The target is a peptidyl-prolyl cis-trans isomerase from Gammaproteobacteria.

Target sequence: MKISKGTVVQFHYRIKDLDGKELESNFNDQAVAYLHGYNNMMPGIEKSLESMSKGDLLEAELEAAETYGEIQPDSEQRIPVKHLLSAEKKPKWKAGMTAVVNSEQGQREVTILKVGKFMVTIDTNHPLAGKTLQFEFQVDDVRAATDEEIEHGHAHGAGGHHH

Starting minibinder sequence: GREERREMRRRALEAQSMASSLFDMQYEMRRLARIIREEGGRAAREARREYRRTARAHARLREEHLRLVIRLVNRAGSPLLSMLLPFFLRALR

Modelled complex:
């Protein structure tokens, strides 16, 4: 079975920078599972896996636009500290931390550049924005989604079982 | 280190499971809302009770999911978390 819209895909991956340095891999861990074609996965990954089959291994060089985004020139903003979402009552924000911010367009991930008393300076670029990255994919399984998974728009569990 | 990245990936998969459950509850609430809107009597009353129960469960799970996602992001996250983050944030809408 080939990966297409309405299939549940299980896969392992490795991400490297262009110098070959490994940034992340789940090859020794649990596979990732998702419902393909329902916007449940980063677009560059879905595009790379399209038409692949169980047992396939793929290497792909993915550009920033397909992964973590292009660098945006007007990405620095000053915002109130209170707009940073926190799991703690009194967060200790530091430059270099990543955070989630509420905006009128919804929630997004940002990087903290500078922390003041009441304001923070943030960068709305993802830390990997602007980077071309090397991906290795191993397709461990491909199955048709159940009717329930299609209706709900996502895979049920790591193995894709009924809810 | 390596062990920290593995733990972060494990927790990202946990967050994915929570997001899936949130979408299931949202789907069920939409189904119940159609019954409430389009039917009367006993069916609507039963659907209204189930809707309220599901909405309360959704609110509790949504809070747990949000806290986990924020903690993962604040700990520098992982590439897996970032790959799935749009899915997680949609579940919170």
């Amino acid at each position: 079975m080939k990966i297409s819209k309405g299939t549940v895909v299980q896969f392992h991956y490795r991400i490297k920078d262009l110098d070959g340095k490994e940034l992340e891999s789940n090859f020794n861990d649990q596979a990732v599972a998702y419902l393909h074609g329902y916007n449940n996965m980063m677009p560059g990954i879905e595009k790379s896996l399209e038409s692949m089959s169980k047992g396939d291994l793929l290497e792909a060089e993915l550009e920033a636009a397909e992964t973590y985004g292009e660098i945006q020139p007007d990405s620095e903003q000053r915002i109130p500290v209170k707009h940073l979402l926190s799991a703690e009552k009194k967060p200790k924000w530091k430059a270099g931390m990543t955070a989630v911010v509420n905006s009128e367009q919804g929630q997004r991930e940002v990087t903290i550049l500078k922390v003041g008393k009441f304001m923070v300076t943030i960068d709305t670029n993802h830390p990997l924005a602007g980077k071309t990255l090397q991906f290795e994919f191993q397709v461990d399984d491909v199955r048709a989604a159940t009717d329930e998974e299609i209706e709900h728009g996502h895979a049920h569990g790591a193995g894709g079982h009924h809810h | 280190g390596r062990e920290e990245r593995r733990e972060m990936r494990r927790r990202a998969l946990e967050a994915q499971s929570m997001a899936s459950s949130l979408f299931d509850m949202q789907y069920e609430m939409r189904r119940l809302a159609r019954i409430i809107r389009e039917e009367g009597g006993r069916a609507a009353r039963e659907a209204r009770r189930e809707y309220r129960r599901t909405a309360r469960a959704h609110a509790r799970l949504r809070e747990e999911h949000l806290r986990l996602v924020i903690r993962l992001v604040n700990r520098a996250g992982s590439p897996l978390l970032s790959m799935l983050l749009p899915f997680f944030l949609r579940a919170l809408r």

All structures and binding effects described here are computed estimates, which only experiments could confirm.

If we make L13Y in the starting binder, do we lose predicted affinity?

No, predicted affinity is kept. Leu13, in the binder's first helix, rests against the target's Gln30. Tyrosine reaches further, touching the target's Val32 and hydrogen bonding to its Asn26 and the backbone of Gln30. Losses elsewhere, including a backbone hydrogen bond from binder Val73 to target Thr98, may offset these additions. Leucine stays.

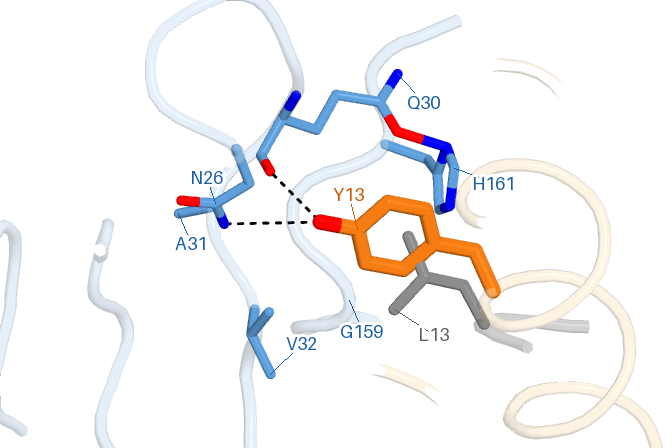
L13Y, with the old side chain in gray, the new one in orange, and target residues including Asn26, Gln30 and Val32 in blue. Dashes in these pictures mark polar contacts in a single prediction; the discussion ignores those that don't recur across predictions.

Is the L84K variant predicted to be an improvement on the best design so far?

No, it is predicted to be a large step backward. Leu84, in the binder's third helix, lies against the target's Met41. Lysine gives that up and only grazes target Val32, while the binder shifts and its first helix loses hydrogen bonds to target Ala33 and His154. A charged group is probably a poor match for this hydrophobic spot.

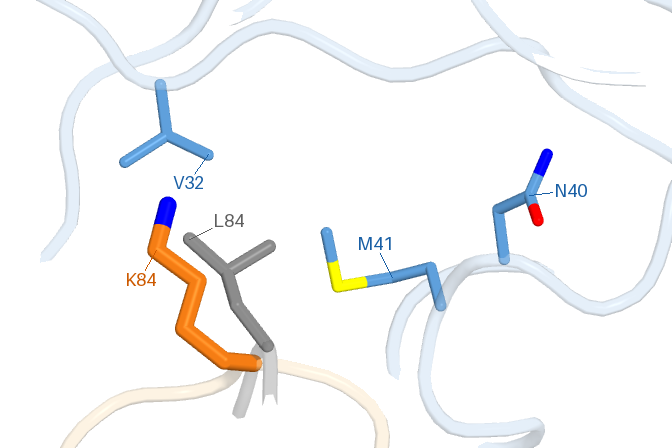
L84K beside the target's Val32, Asn40 and Met41.

Would the R93A variant bind the target more weakly than the best design so far, or more strongly?

Probably neither; the predictions are roughly equal. Arg93, at the binder's very end, only brushes the target's Gln105 and Gly106, and alanine makes no lasting contact. There seems to be little to lose here, and the mutation is not adopted.

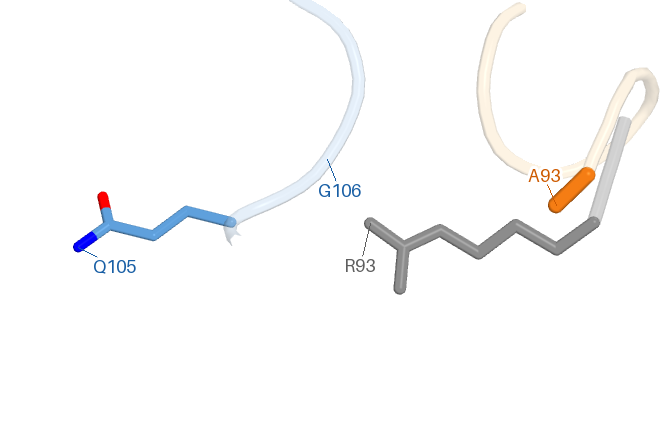
R93A near the target's Gln105 and Gly106.

Would L84Y leave the binder holding the target any differently from the best design so far?

Yes, it is expected to bind more weakly. Tyrosine keeps leucine's contact with target Met41, reaches target Val32 and hydrogen bonds to the neighboring Ala33 backbone. However, the backbone of binder Pro79 loses its hydrogen bond to target Tyr68. The larger ring may disturb how the third helix sits, so leucine remains.

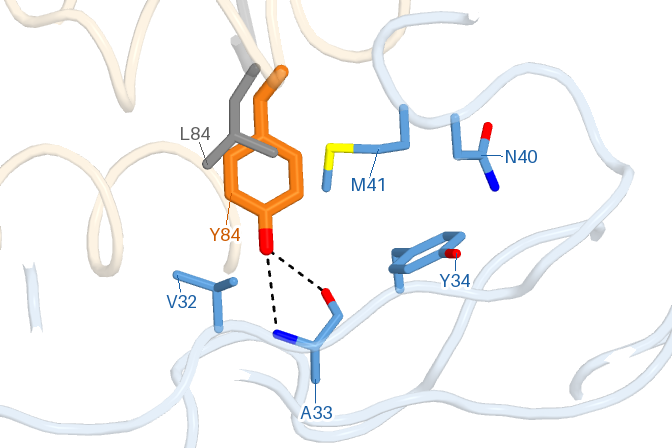
L84Y among the target's Val32, Ala33, Tyr34, Asn40 and Met41.

If we make D24L, do we lose affinity?

Yes, predicted affinity falls. Asp24, in the binder's first helix, hydrogen bonds to the target's His152 and His154. Leucine touches both, along with target His156, but its side chain cannot form hydrogen bonds. This histidine cluster appears to prefer a polar partner to plain hydrophobic bulk.

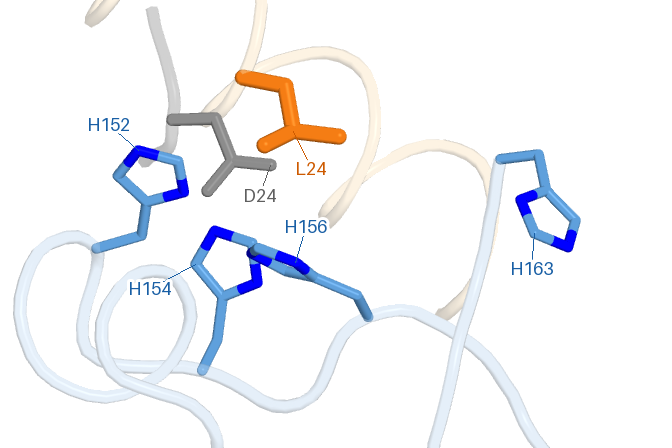
D24L with the target's His152, His154, His156 and His163.

Against this target, is M83Y predicted to improve on the best design so far?

No, the prediction is a step backward. Met83, in the binder's third helix, nestles among the target's Phe11, Tyr13, Met41, Met42 and Ile45, and its backbone hydrogen bonds to that of Met42. Tyrosine still touches the methionines and adds target Tyr68, but loses the other contacts and the backbone bond. A flexible chain probably fits this hydrophobic pocket better than a rigid ring with a polar tip.

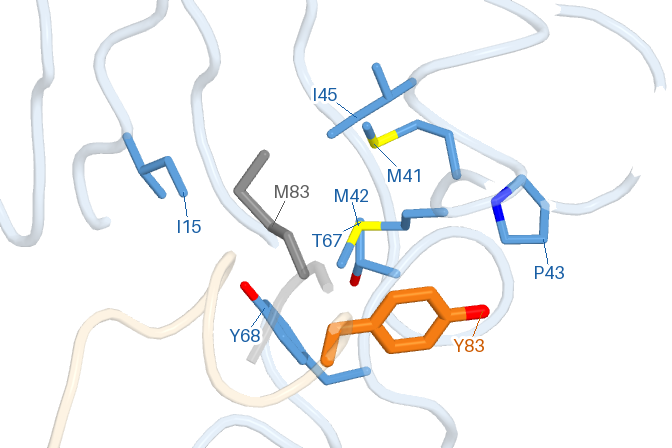
M83Y amid target residues including Met41, Met42, Ile45 and Tyr68.

Would L13S+R71K bind more weakly than the best design so far, or more strongly?

More weakly, the prediction suggests. Binder Leu13 touches target Gln30, and Arg71, in the binder's second helix, leans on target Ala87. Neither replacement keeps a steady hold on the target. Both are shorter and may simply fail to reach, although this step cannot tell us which matters more.

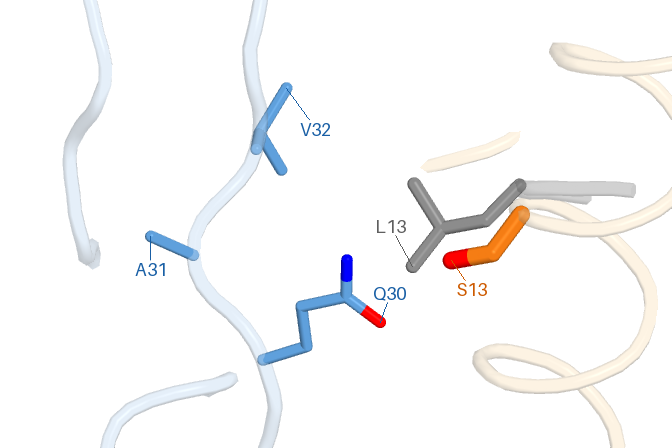
L13S beside the target's Gln30, Ala31 and Val32.

Would L92F make the binder grip the target any differently?

No, modelled binding is essentially unchanged. Leu92, at the end of the binder's third helix, only skims the target's Gln107, and phenylalanine does the same. The larger ring apparently finds no extra surface to cover, and it is not carried forward.

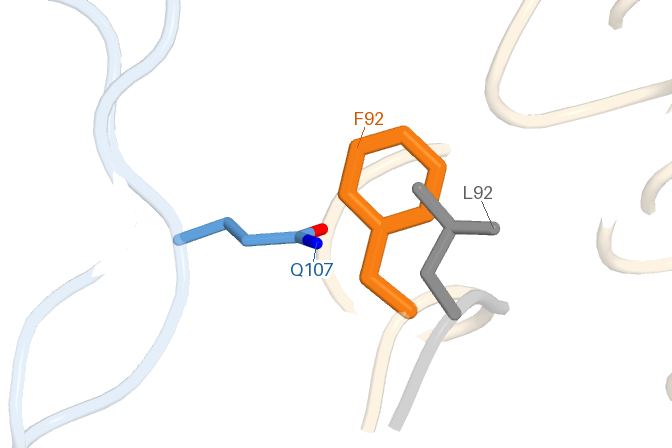
L92F near the target's Gln107.

If we make L80A, does affinity suffer?

Yes, computed affinity falls. Leu80, early in the binder's third helix, fits against the target's Tyr13 and Val32. Alanine reaches neither and touches target Glu24 instead. Its methyl group is probably too small to cover this hydrophobic patch.

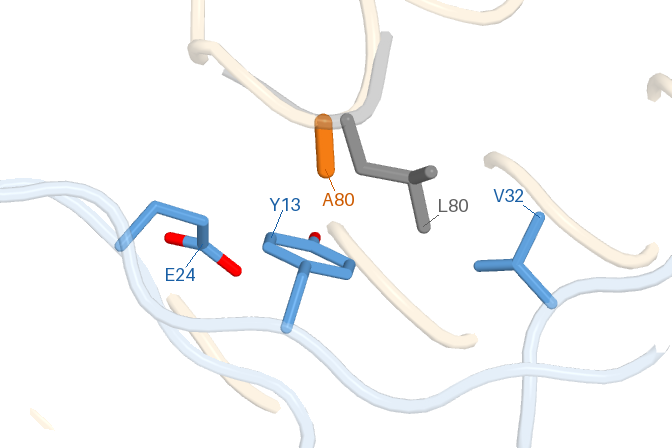
L80A with the target's Tyr13, Glu24 and Val32.

Could you tell me whether F87V is predicted to improve on the best design so far?

No, the two are predicted to be roughly equal. Phe87, in the binder's third helix, contacts the target's Asn40 and His154, whereas valine reaches only Asn40. The ring therefore seems dispensable, but removing it brings no gain, and the starting design remains the best so far.

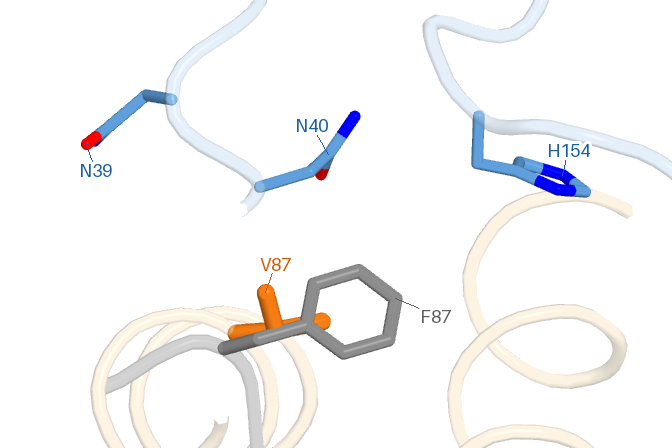
F87V beside the target's Asn39, Asn40 and His154.

Would R9M+F23R give weaker or stronger binding than the best design so far?

Weaker binding is predicted. Both positions lie in the binder's first helix. Arg9 forms salt bridges with the target's Glu24 and Asp29 and a hydrogen bond to its Ser25 backbone; methionine touches the same patch without those bonds. Binder Arg23 keeps phenylalanine's contact with target His154 and adds a hydrogen bond to target Asn40. Losing the charge pairing is a plausible cause, but neither mutation is tested alone.

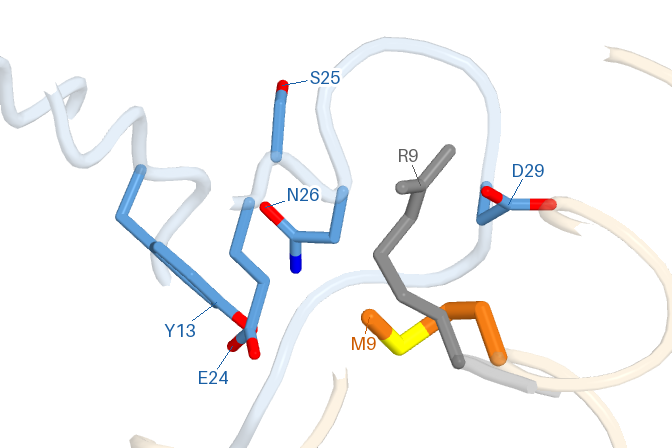
R9M with target residues including Glu24, Ser25, Asn26 and Asp29.

Would Y27R+L80N change how the binder holds the target?

Yes, it is modelled as binding more weakly. Tyr27, in the binder's first helix, lies along the target's Glu151 and His152; arginine still touches His152 and hydrogen bonds to the Glu151 backbone. Asparagine at binder position 80 loses leucine's contacts with target Tyr13 and Val32 and scarcely reaches target Glu24. That echoes L80A and suggests a need for hydrophobic bulk, though Y27R may contribute too.

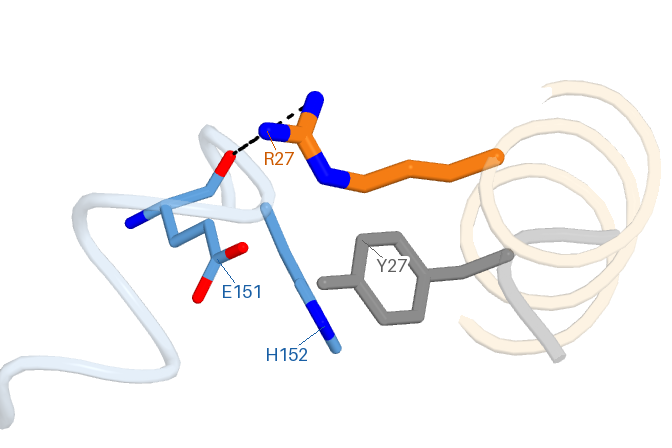
Y27R beside the target's Glu151 and His152.

If we make F23M+L89F, do we lose affinity?

No, we gain predicted affinity, and this becomes the best design so far. Methionine at binder position 23 touches target His154, as phenylalanine does. In the third helix, binder position 89 trades leucine's contact with target Gln107 for the ring's contact with target Glu109. Binder Leu66, Ile70 and Pro79 also pick up target Gln107, Val100 and Leu128, respectively, while binder Phe87 loses its contacts. The second and third helices may settle more snugly, but the credit cannot be divided between the mutations.

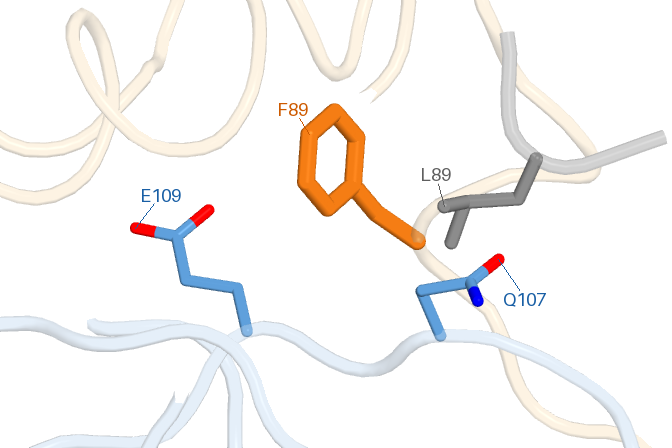
L89F near the target's Gln107 and Glu109, with the old binder laid onto the new pose.

Is adding G77V predicted to be an improvement on the best design so far?

Yes, a predicted improvement, and it is carried forward. Gly77, in the loop between the binder's second and third helices, makes a backbone hydrogen bond to target Thr98. Valine instead rests on target Pro127, whose nonpolar ring probably suits a small hydrophobic neighbor. Farther away, binder Asp24 gains a hydrogen bond to target His156 and binder Arg9 loses its salt bridge to target Glu24, so the effect may not be purely local.

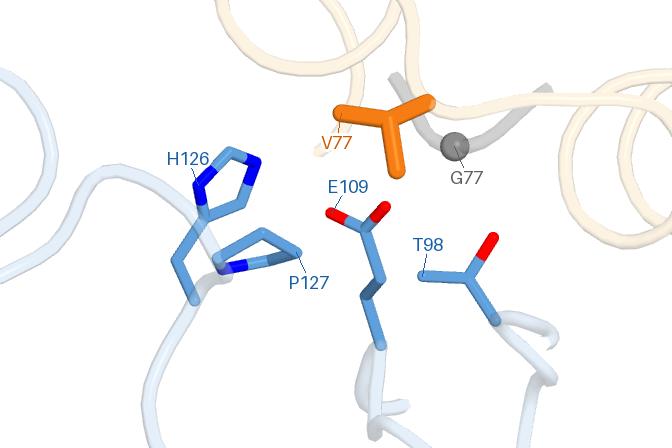
G77V with the target's Thr98, Glu109, His126 and Pro127.

Would the L80M+S82N variant bind more weakly than the best design so far, or more strongly?

Probably neither; computed binding is about equal. In the binder's third helix, Met80 preserves leucine's contacts with target Tyr13 and Val32 and adds target Asn26. Binder Asn82, like serine, touches target Tyr68 and hydrogen bonds to target His126, but lacks serine's bond to target Glu109. Each mutation may be tolerated because it conserves the side chain's character, or their effects may cancel. Neither is kept.

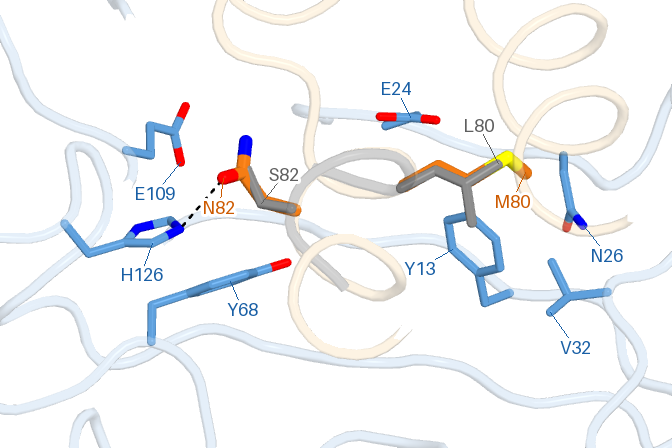
L80M+S82N among target residues including Tyr13, Val32, Tyr68, Glu109 and His126.

Would P79Y+F89Y leave the binder binding any differently from the best design so far?

Yes, far more weakly by prediction. Pro79, at the start of the binder's third helix, sits against target Glu24 and Leu128, with a backbone hydrogen bond to target Tyr68. Binder Phe89 by now lies against the target's Val100, Gln107 and Arg108. The variant cannot be placed reliably on the target, so its contacts are unknown. Tyrosine might crowd the space around position 79, or its hydroxyl might be unwelcome at 89, but both ideas are conjecture.

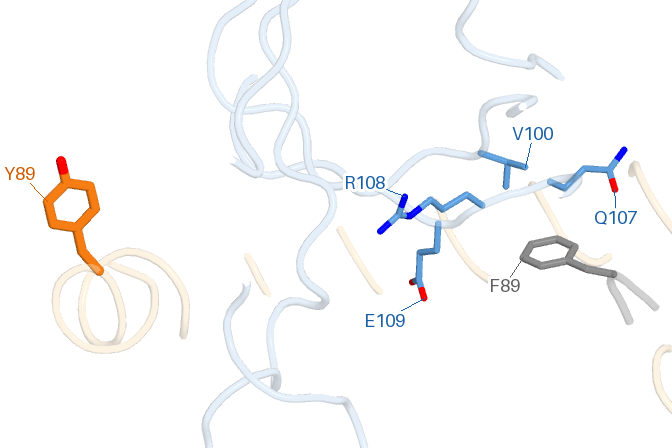
F89Y near the target's Val100, Gln107, Arg108 and Glu109, with the variant laid onto the earlier design's pose.

If we make F88M, do we give up any affinity?

No, predicted affinity rises, and the mutation joins the best design so far. Position 88 is in the binder's third helix, where neither phenylalanine nor methionine makes sustained contact with the target. Elsewhere, binder Met83 loses touch with target Tyr13. The contacts do not explain this gain.

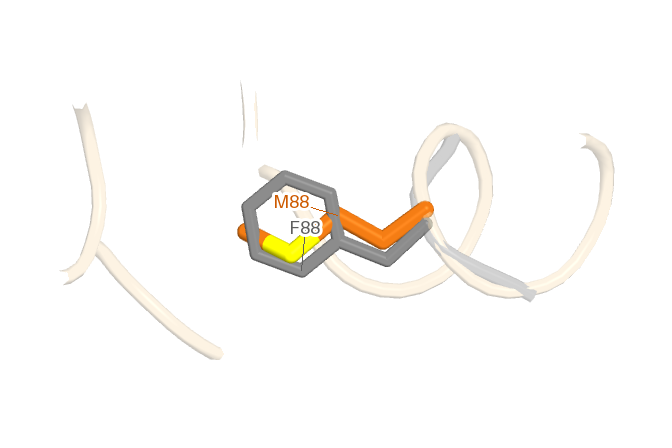
F88M, with no target residue close enough to be drawn.

With respect to the target, is L13E predicted to improve on the best design so far?

No, it is a large step backward in predicted binding. Binder Leu13 rests on target Gln30, whereas glutamate only grazes the target's Gln30, Ala31 and Val32. A carboxylate may be costly to hold here without a partner, especially as the target's acidic Asp29 lies on the same loop. That would fit the earlier tolerance of uncharged tyrosine. Leucine is retained.

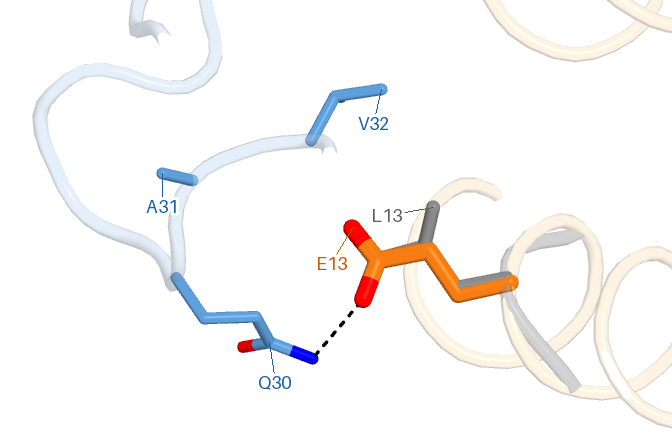
L13E beside the target's Gln30, Ala31 and Val32.

Which design comes out best overall?

It is the one carrying F23M+G77V+F88M+L89F. It is predicted to bind far better than the starting design, and its interface is modelled with confidence.

Final sequence: GREERREMRRRALEAQSMASSLMDMQYEMRRLARIIREEGGRAAREARREYRRTARAHARLREEHLRLVIRLVNRAVSPLLSMLLPFMFRALR

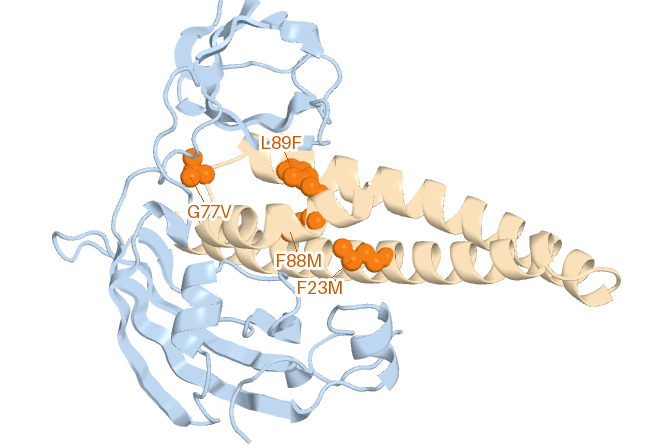
The whole final complex, with the target in pale blue, the binder in pale orange and the side chains of F23M+G77V+F88M+L89F as orange spheres.

What does this target want from a binder?

The predictions favor a third helix with hydrophobic side chains of the right size. That means methionine at binder position 83 for the pocket around target Met41, Met42 and Ile45, leucine at 84, and leucine or perhaps methionine at 80, facing target Tyr13. They also favor valine at binder position 77, against target Pro127, and the binder's Phe89 and Met23 as a pair. Methionine at 88 helps for reasons that remain unclear. The binder's Ile70, Val73 and Asn74 contact the target in both the starting and final models, but go untested.

Along the first helix, the predictions favor binder Asp24 for the target's histidine cluster and a sizeable uncharged residue at position 13. Binder Arg9, facing target Glu24 and Asp29, also looks worth keeping, as does binder Pro79, though both are changed only alongside another mutation.

The predictions argue most strongly against lysine at binder position 84, glutamate at 13 and the P79Y+F89Y combination. They also disfavor tyrosine at 83 or 84, alanine at 80 and leucine at 24, while the mutations tried at 87, 92 and 93 make little difference. Extra contacts alone do not ensure better predicted binding; a side chain's size and chemistry apparently need to suit the surface it meets.